Researcher: A glutamate sits on the first strand of our target, the Holliday junction resolvase RusA from Betaproteobacteria. Numbering runs sequentially along each chain.

The target: MTEIAFTIPGTPIAKGRPRFARRGNYVTAYTPKKTANYESLVRIYASQAMQGVSVIDGAVSVSICLYVAPPASWPKKKRLSALNGEIYPTSRPDAENIAKAINDACNALVWADDSQIVDQFVSKRYSESARAVVQVRAL

The starting nanobody: QVQLVESGGGLVQPGRSLRLSCAASGYGFGYAYMAWYRQAPGKQRELVASINEFGSPFYADSVKGRFTISRDNGKNTVYLQMNSLKPEDTAVYYCNVDATDYWGQGTQVTVSS

Computed backbone of the complex, before any changes:
Amino acid sequence: MTEIAFTIPGTPIAKGRPRFARRGNYVTAYTPKKTANYESLVRIYASQAMQGVSVIDGAVSVSICLYVAPPASWPKKKRLSALNGEIYPTSRPDAENIAKAINDACNALVWADDSQIVDQFVSKRYSESARAVVQVRAL
Amino acid sequence: QVQLVESGGGLVQPGRSLRLSCAASGYGFGYAYMAWYRQAPGKQRELVASINEFGSPFYADSVKGRFTISRDNGKNTVYLQMNSLKPEDTAVYYCNVDATDYWGQGTQVTVSS
């Protein structure tokens, strides 16, 4: 019986494409700084939630609920409609790319490998408090 | 900032029932995760039950079959129906939303002969 849940504060950041840098005579691939910073933040909150819990070694069900703030430039009426769930966030970043960043950050921390994820749910909504709410259930 | 108000606790005899409720405010519409925790004196706060945005519940083994969690999204309220109460259920009960570190004052449940 294991369920963990945690909230990552701040605007969710999508997994960016790998970038490349020359290092002497070599070209190396690296993760963009914004993605790397977000994944580090995810690991901090996931680690706190995993205190006293062993890495899950079986099938997991993962639910990720993403919240983004409505643009400050929107009229007050439009912002209220967004916060009431009447307007959906259809702009970038894509929900599935944000979920990939969160899942990658949880590898070897919450579960051993993301192949253990047998259920994946992702949603994106407006809220005054930008955040990602993560729930993991061992099946 | 989230505000949580728990209610419904009391002193009851073993085998009786109580219904807890918790109103949450501060995030506007829709919480992804609503949960009940409890803390007995000298013990760590422990998860009792949770319910996700799809209405799918989770229960700690110690309460499964006796407790039922439910939510009313229109009121941002989570409920805990506690049946067949035992002395071991004696604790302060706290609700939590979205697994944040914000906690209310809780509601005392005491099960005693």
């Amino acid at each position: 019986m294991t369920e963990i849940a945690f909230t990552i504060p701040g605007t969710p950041i999508a997994k960016g494409r790998p970038r490349f840098a020359r290092r002497g005579n070599y070209v190396t691939a690296y993760t963009p700084k914004k993605t790397a910073n977000y994944e580090s933040l995810v690991r901090i909150y996931a680690s706190q939630a995993m205190q006293g819990v062993s890495v899950i070694d079986g099938a997991v069900s993962v639910s990720i609920c993403l919240y983004v703030a409505p643009p400050a430039s929107w009229p007050k009426k439009k912002r209220l409609s967004a916060l009431n769930g009447e307007i959906y966030p259809t702009s970038r970043p894509d929900a599935e790319n944000i979920a990939k960043a969160i899942n990658d950050a949880c590898n070897a921390l919450v579960w051993a490998d993301d192949s253990q994820i047998v259920d994946q749910f992702v949603s994106k909504r407006y809220s005054e408090s930008a955040r990602a709410v993560v729930q993991v259930r061992a099946l | 900032q989230v505000q949580l108000v728990e209610s419904g606790g009391g002193l009851v005899q073993p085998g009786r029932s109580l219904r807890l409720s918790c109103a949450a405010s501060g995030y506007g519409f829709g919480y992804a995760y609503m949960a009940w925790y409890r803390q007995a004196p000298g013990k760590q706060r422990e998860l009792v039950a949770s319910i996700n945005e799809f209405g799918s519940p989770f229960y700690a083994d110690s309460v499964k079959g006796r407790f039922t969690i439910s939510r009313d999204n229109g009121k941002n309220t989570v409920y805990l129906q506690m049946n067949s109460l035992k002395p071991e259920d004696t604790a302060v009960y706290y609700c939590n939303v979205d697994a944040t570190d914000y906690w209310g004052q809780g509601t005392q449940v005491t099960v005693s002969s």

Modeller: That is target Glu3, hydrogen-bonded by binder Tyr33 and Ser50. All structures and binding effects here are computed, not measured, and may be mistaken.

Researcher: Quick sanity check on Y27W+G30F+Y31K+Y33L: gain, loss, or wash?

Modeller: A large predicted loss, with no reliable pose. In CDR1, Tyr27 lay against target Ser129 and Arg131, Gly30's backbone bonded to target Tyr67, and Tyr31 grazed that ring. Leucine cannot keep Tyr33's bond to target Glu3, but any of these changes could be responsible.

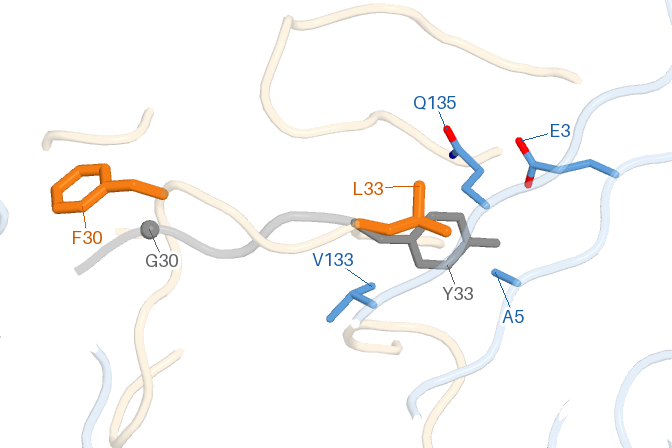
Y33L and G30F overlaid on the earlier pose near target Glu3 and Val133, with old side chains gray, new ones orange and target residues blue. These views use one predicted model apiece and draw its polar contacts as dashes; a bond that most other predictions lack is treated as absent in the text.

Researcher: Tighter or looser binding after Y27Q+A32N+S50D+F58R?

Modeller: Much looser, by prediction, and the placement is uncertain. Binder Ala32 nestled against target Cys65, Tyr67 and Val133, while binder Phe58 covered the target's N-terminus. Polar asparagine may suit that first patch poorly, and binder Asp50 could repel target Glu3.

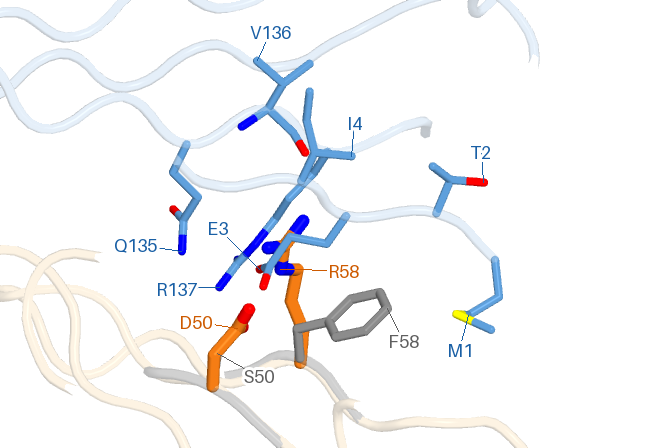
F58R and S50D on the earlier pose, near target Met1, Thr2 and Glu3.

Researcher: Does Y33E+S56T make the association less stable?

Modeller: Yes, far less stable in the model, with no dependable structure. A carboxylate replaces a hydrogen-bond donor facing target Glu3, which suggests repulsion. Threonine might also disturb binder Ser56's bonds to target Arg137.

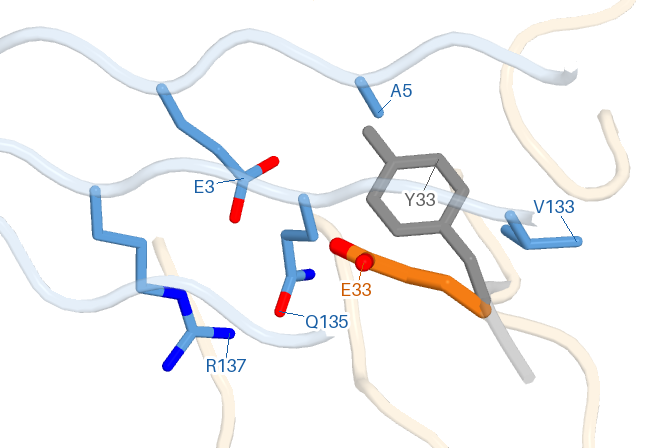
Y33E on the earlier pose, near target Glu3, Ala5 and Gln135.

Researcher: G26L+N52D+F58W+T100E: gain, loss, or wash?

Modeller: A large computed loss. Binder Gly26, Asn52 and Thr100 only brushed the target, while Phe58 rested on its N-terminus. The bulkier ring or added acids may be unwelcome, but without a trustworthy pose the cause stays open.

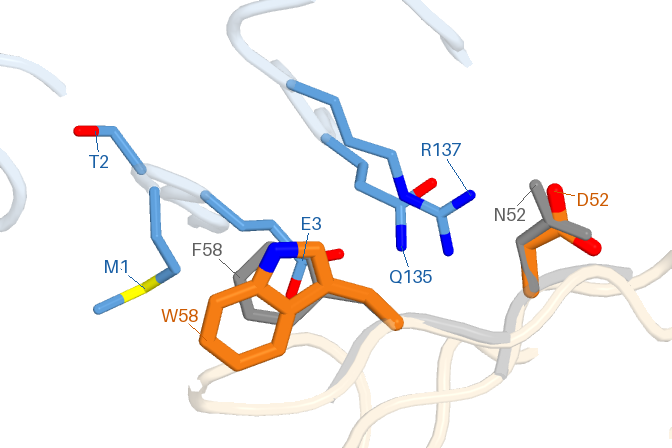
F58W and N52D on the earlier pose, near target Met1, Glu3 and Arg137.

Researcher: Tighter or looser with G28R?

Modeller: Predicted much looser, with no settled placement. Binder Gly28 had no lasting target contact, so the contacts don't explain it. The starting sequence remains the working design.

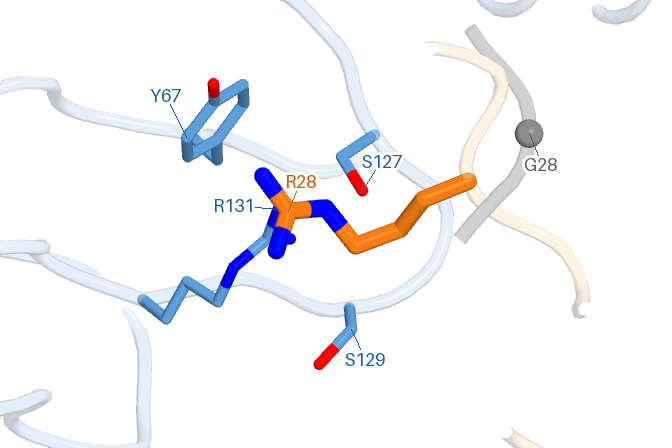
G28R on the earlier pose, near target Ser127, Ser129 and Arg131.

Researcher: Does Y31F+P57R destabilize the association?

Modeller: No, it is predicted to become more stable, and both changes enter the working design. As before, position 31 only grazes target Tyr67, and position 57 target Arg137. The benefit may be indirect, since binder Asn52 gains hydrogen bonds to target Ser63 and Gln135.

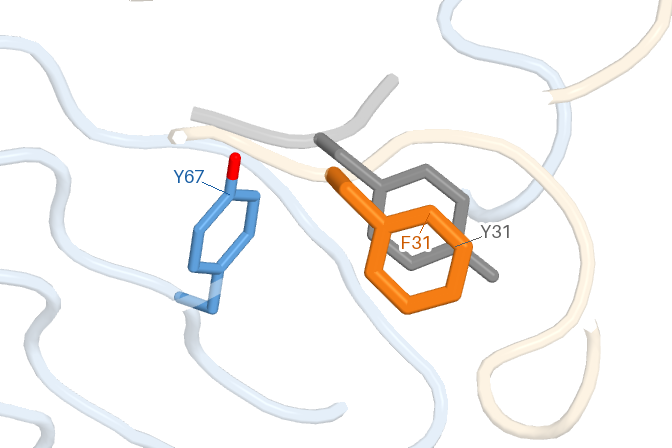
Y31F beside target Tyr67.

Researcher: Is F29S+E53F a gain, a loss, or a wash?

Modeller: A predicted gain, and both are kept. Binder Phe29 had no steady partner in the working design, whereas serine hydrogen-bonds to target Ser127. In CDR2, position 53 trades bonds to target Tyr67 and Ser123 for a ring lying across target Cys65, Ser123 and Arg125. Either change could supply the benefit.

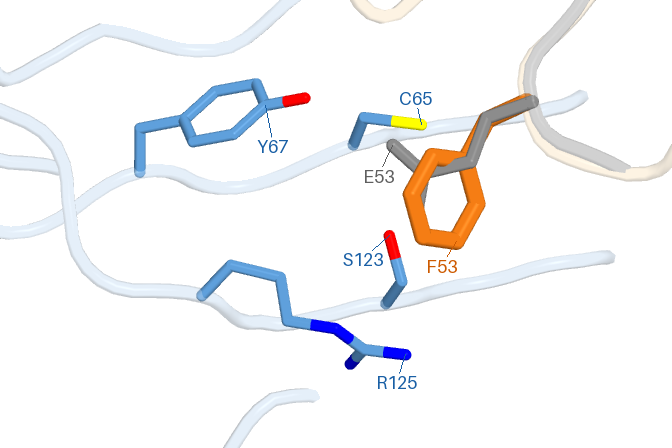
E53F beside target Cys65, Tyr67, Ser123 and Arg125.

Researcher: Tighter or looser after G28A+S29R+N52Y+F58Y?

Modeller: Much looser in the prediction, with no convincing pose. Binder Ser29 and Asn52 bonded to target Ser127 and Gln135 respectively. Larger replacements may not fit where those small polar side chains did.

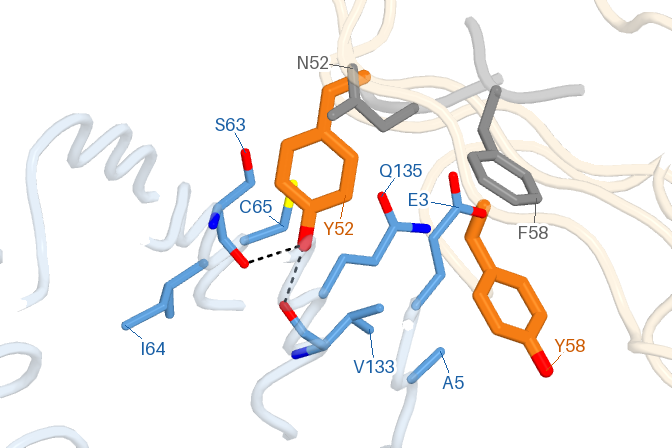
N52Y and F58Y near target Glu3, Ser63 and Gln135.

Researcher: Does G28R make this working design's association less stable?

Modeller: Yes, the modelled association is far less stable. Binder Gly28 now skims target Leu83 and Glu128. Arginine yields no reliable pose in this setting, so the reason is unclear.

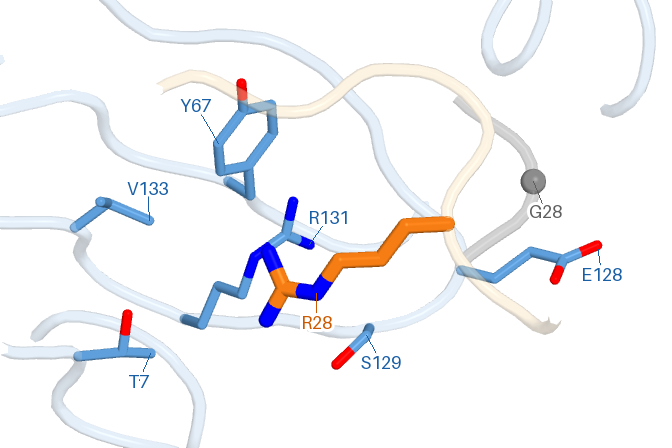
G28R on the earlier pose, near target Glu128, Ser129 and Arg131.

Researcher: Quick check on S29Q+G30N+Y33R+F54G: gain, loss, or wash?

Modeller: A predicted loss. Binder Arg33 forms a salt bridge with target Glu3, and binder Asn30 adds a backbone bond to target Tyr67. However, Gln29 lets go of target Ser127, and glycine abandons Phe54's packing across target Ser63, Cys65 and Phe121 through Ser123. Those losses plausibly outweigh the gains.

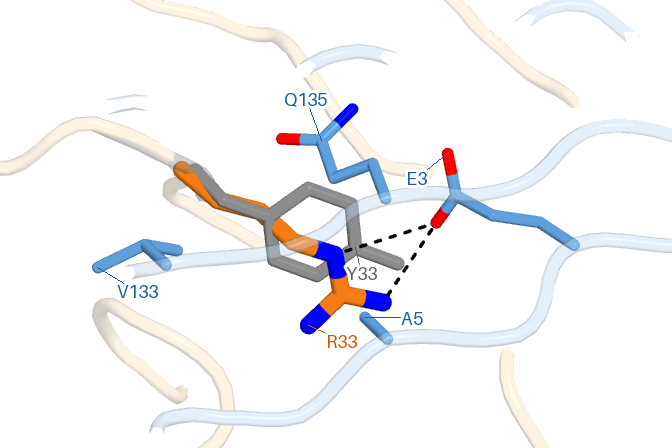
Y33R beside target Glu3, Ala5 and Gln135.

Researcher: Tighter or looser with S29T+N52H?

Modeller: Much looser, as computed. Binder Thr29 leaves target Ser127 for Leu83 and the backbone of Tyr126. Binder His52 touches target Ser63 but lacks asparagine's bond to Gln135. Binder Phe53 also slips off target Ser123 and Arg125, suggesting that the extra bulk shifts the interface.

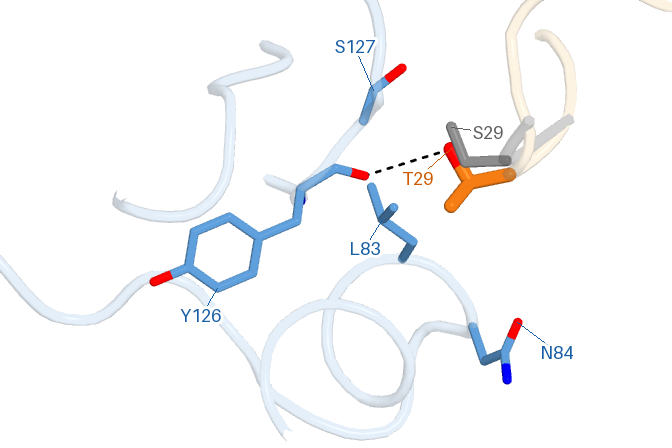
S29T beside target Leu83, Tyr126 and Ser127.

Researcher: Does F53D make the association less stable?

Modeller: No, predicted stability rises, so Asp53 is carried forward. It gives up the ring's packing and only brushes target Cys65 and Tyr67, which doesn't explain the improvement. The cause may lie in CDR1, where Tyr27 gains a hydrogen bond to target Ser129, and Gly28's backbone bonds to target Glu128.

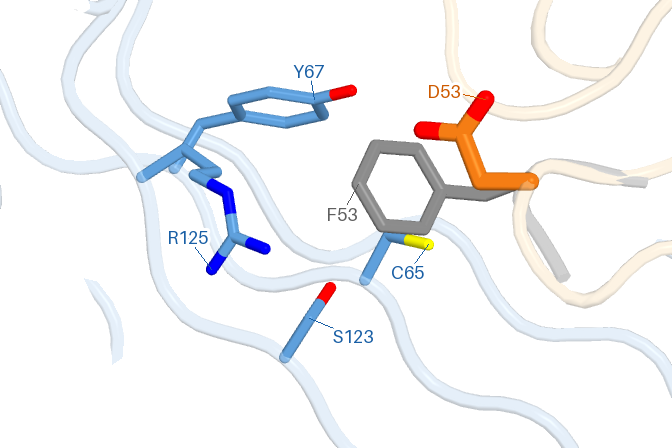
F53D beside target Cys65, Tyr67, Ser123 and Arg125.

Researcher: Y27R+S29T: gain, loss, or wash?

Modeller: A large predicted loss, leaving the placement unresolved. Binder Tyr27 lay along target Glu128, Ser129 and Arg131, and binder Ser29 bonded to target Ser127 and Glu128. The new arginine might repel target Arg131, while threonine's methyl could crowd the loop.

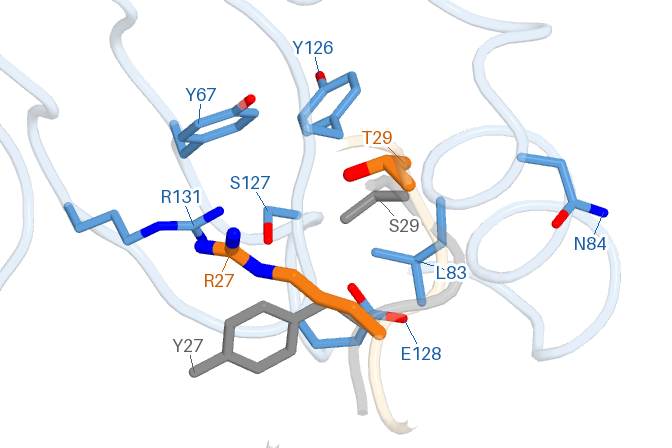
S29T and Y27R on the earlier pose, near target Ser127, Glu128 and Arg131.

Researcher: Tighter or looser after Y33F?

Modeller: Looser, the model says. The ring still meets target Ala5 and Gln135 but loses its bond and packing with Glu3. Only a hydroxyl is removed, which suggests that this glutamate wants a polar partner here.

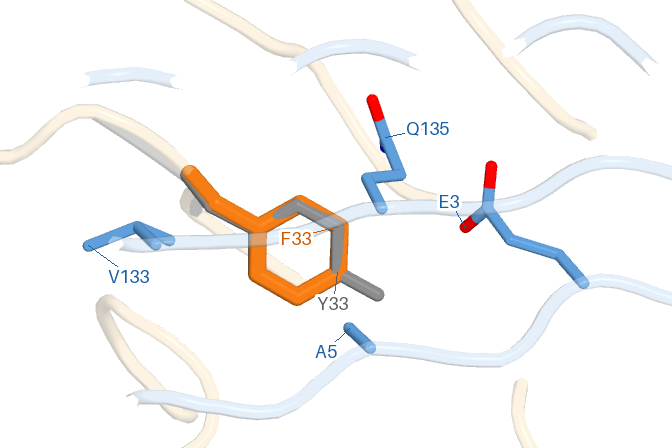
Y33F beside target Glu3, Ala5 and Gln135.

Researcher: Does G28R+Y33R+D53F+F54W destabilize the association?

Modeller: No, it is predicted to be more stable, and all are kept. Binder Arg28 lies against the target helix at Leu80, Leu83 and Asn84, bonding to Asn84 and retaining the backbone bond to Glu128. Binder Arg33 replaces a hydrogen bond to target Glu3 with a salt bridge. Phe53 regains its earlier packing and Trp54 covers much of Phe54's patch, though binder Asn52 loses its hydrogen bonds. No single change can take the credit, and since G28R alone fared badly, its fit seems to depend on its surroundings.

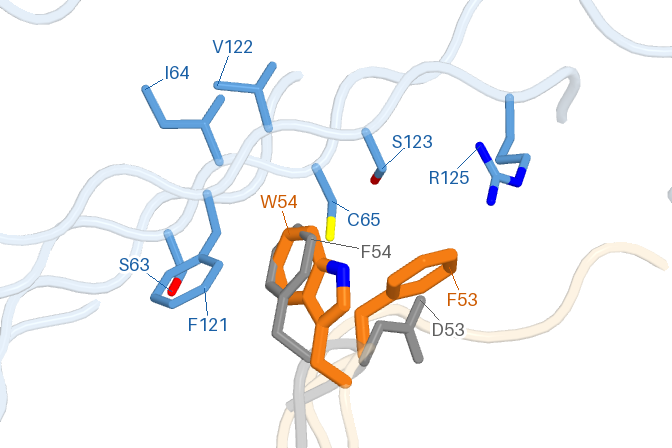
F54W and D53F beside target Ser63, Cys65, Phe121, Ser123 and Arg125.

Researcher: Which design comes out best overall?

Modeller: That one, predicted to bind far better than the start. It carries G28R+F29S+Y31F+Y33R+E53F+F54W+P57R.

Its sequence: QVQLVESGGGLVQPGRSLRLSCAASGYRSGFARMAWYRQAPGKQRELVASINFWGSRFYADSVKGRFTISRDNGKNTVYLQMNSLKPEDTAVYYCNVDATDYWGQGTQVTVSS

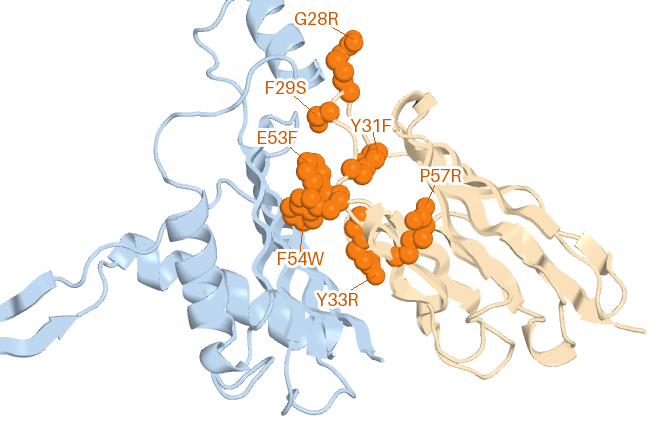
The final complex, with the target pale blue, the binder pale orange and side chains that differ from the start as orange spheres.

Researcher: What does this target want from a binder?

Modeller: The predictions favor tyrosine or arginine at binder position 33, joining Ser50 in engaging target Glu3. They favor a large aromatic at 54 over the target's strands, and binder Tyr27 and Ser29 against the target loop from Ser127 to Ser129. Position 53 accepts phenylalanine or aspartate, while arginine at 28 is favored only alongside other changes.

Binder Ala32, Ser56 and Phe58 keep their contacts, as does Asp98 with its salt bridge to target Arg131, though none is varied alone. The predictions argue against acids facing target Glu3, a purely nonpolar residue at 33, enlarging Ser29 or Asn52, and removing the ring at 54. Most of those cautions rest on combined changes.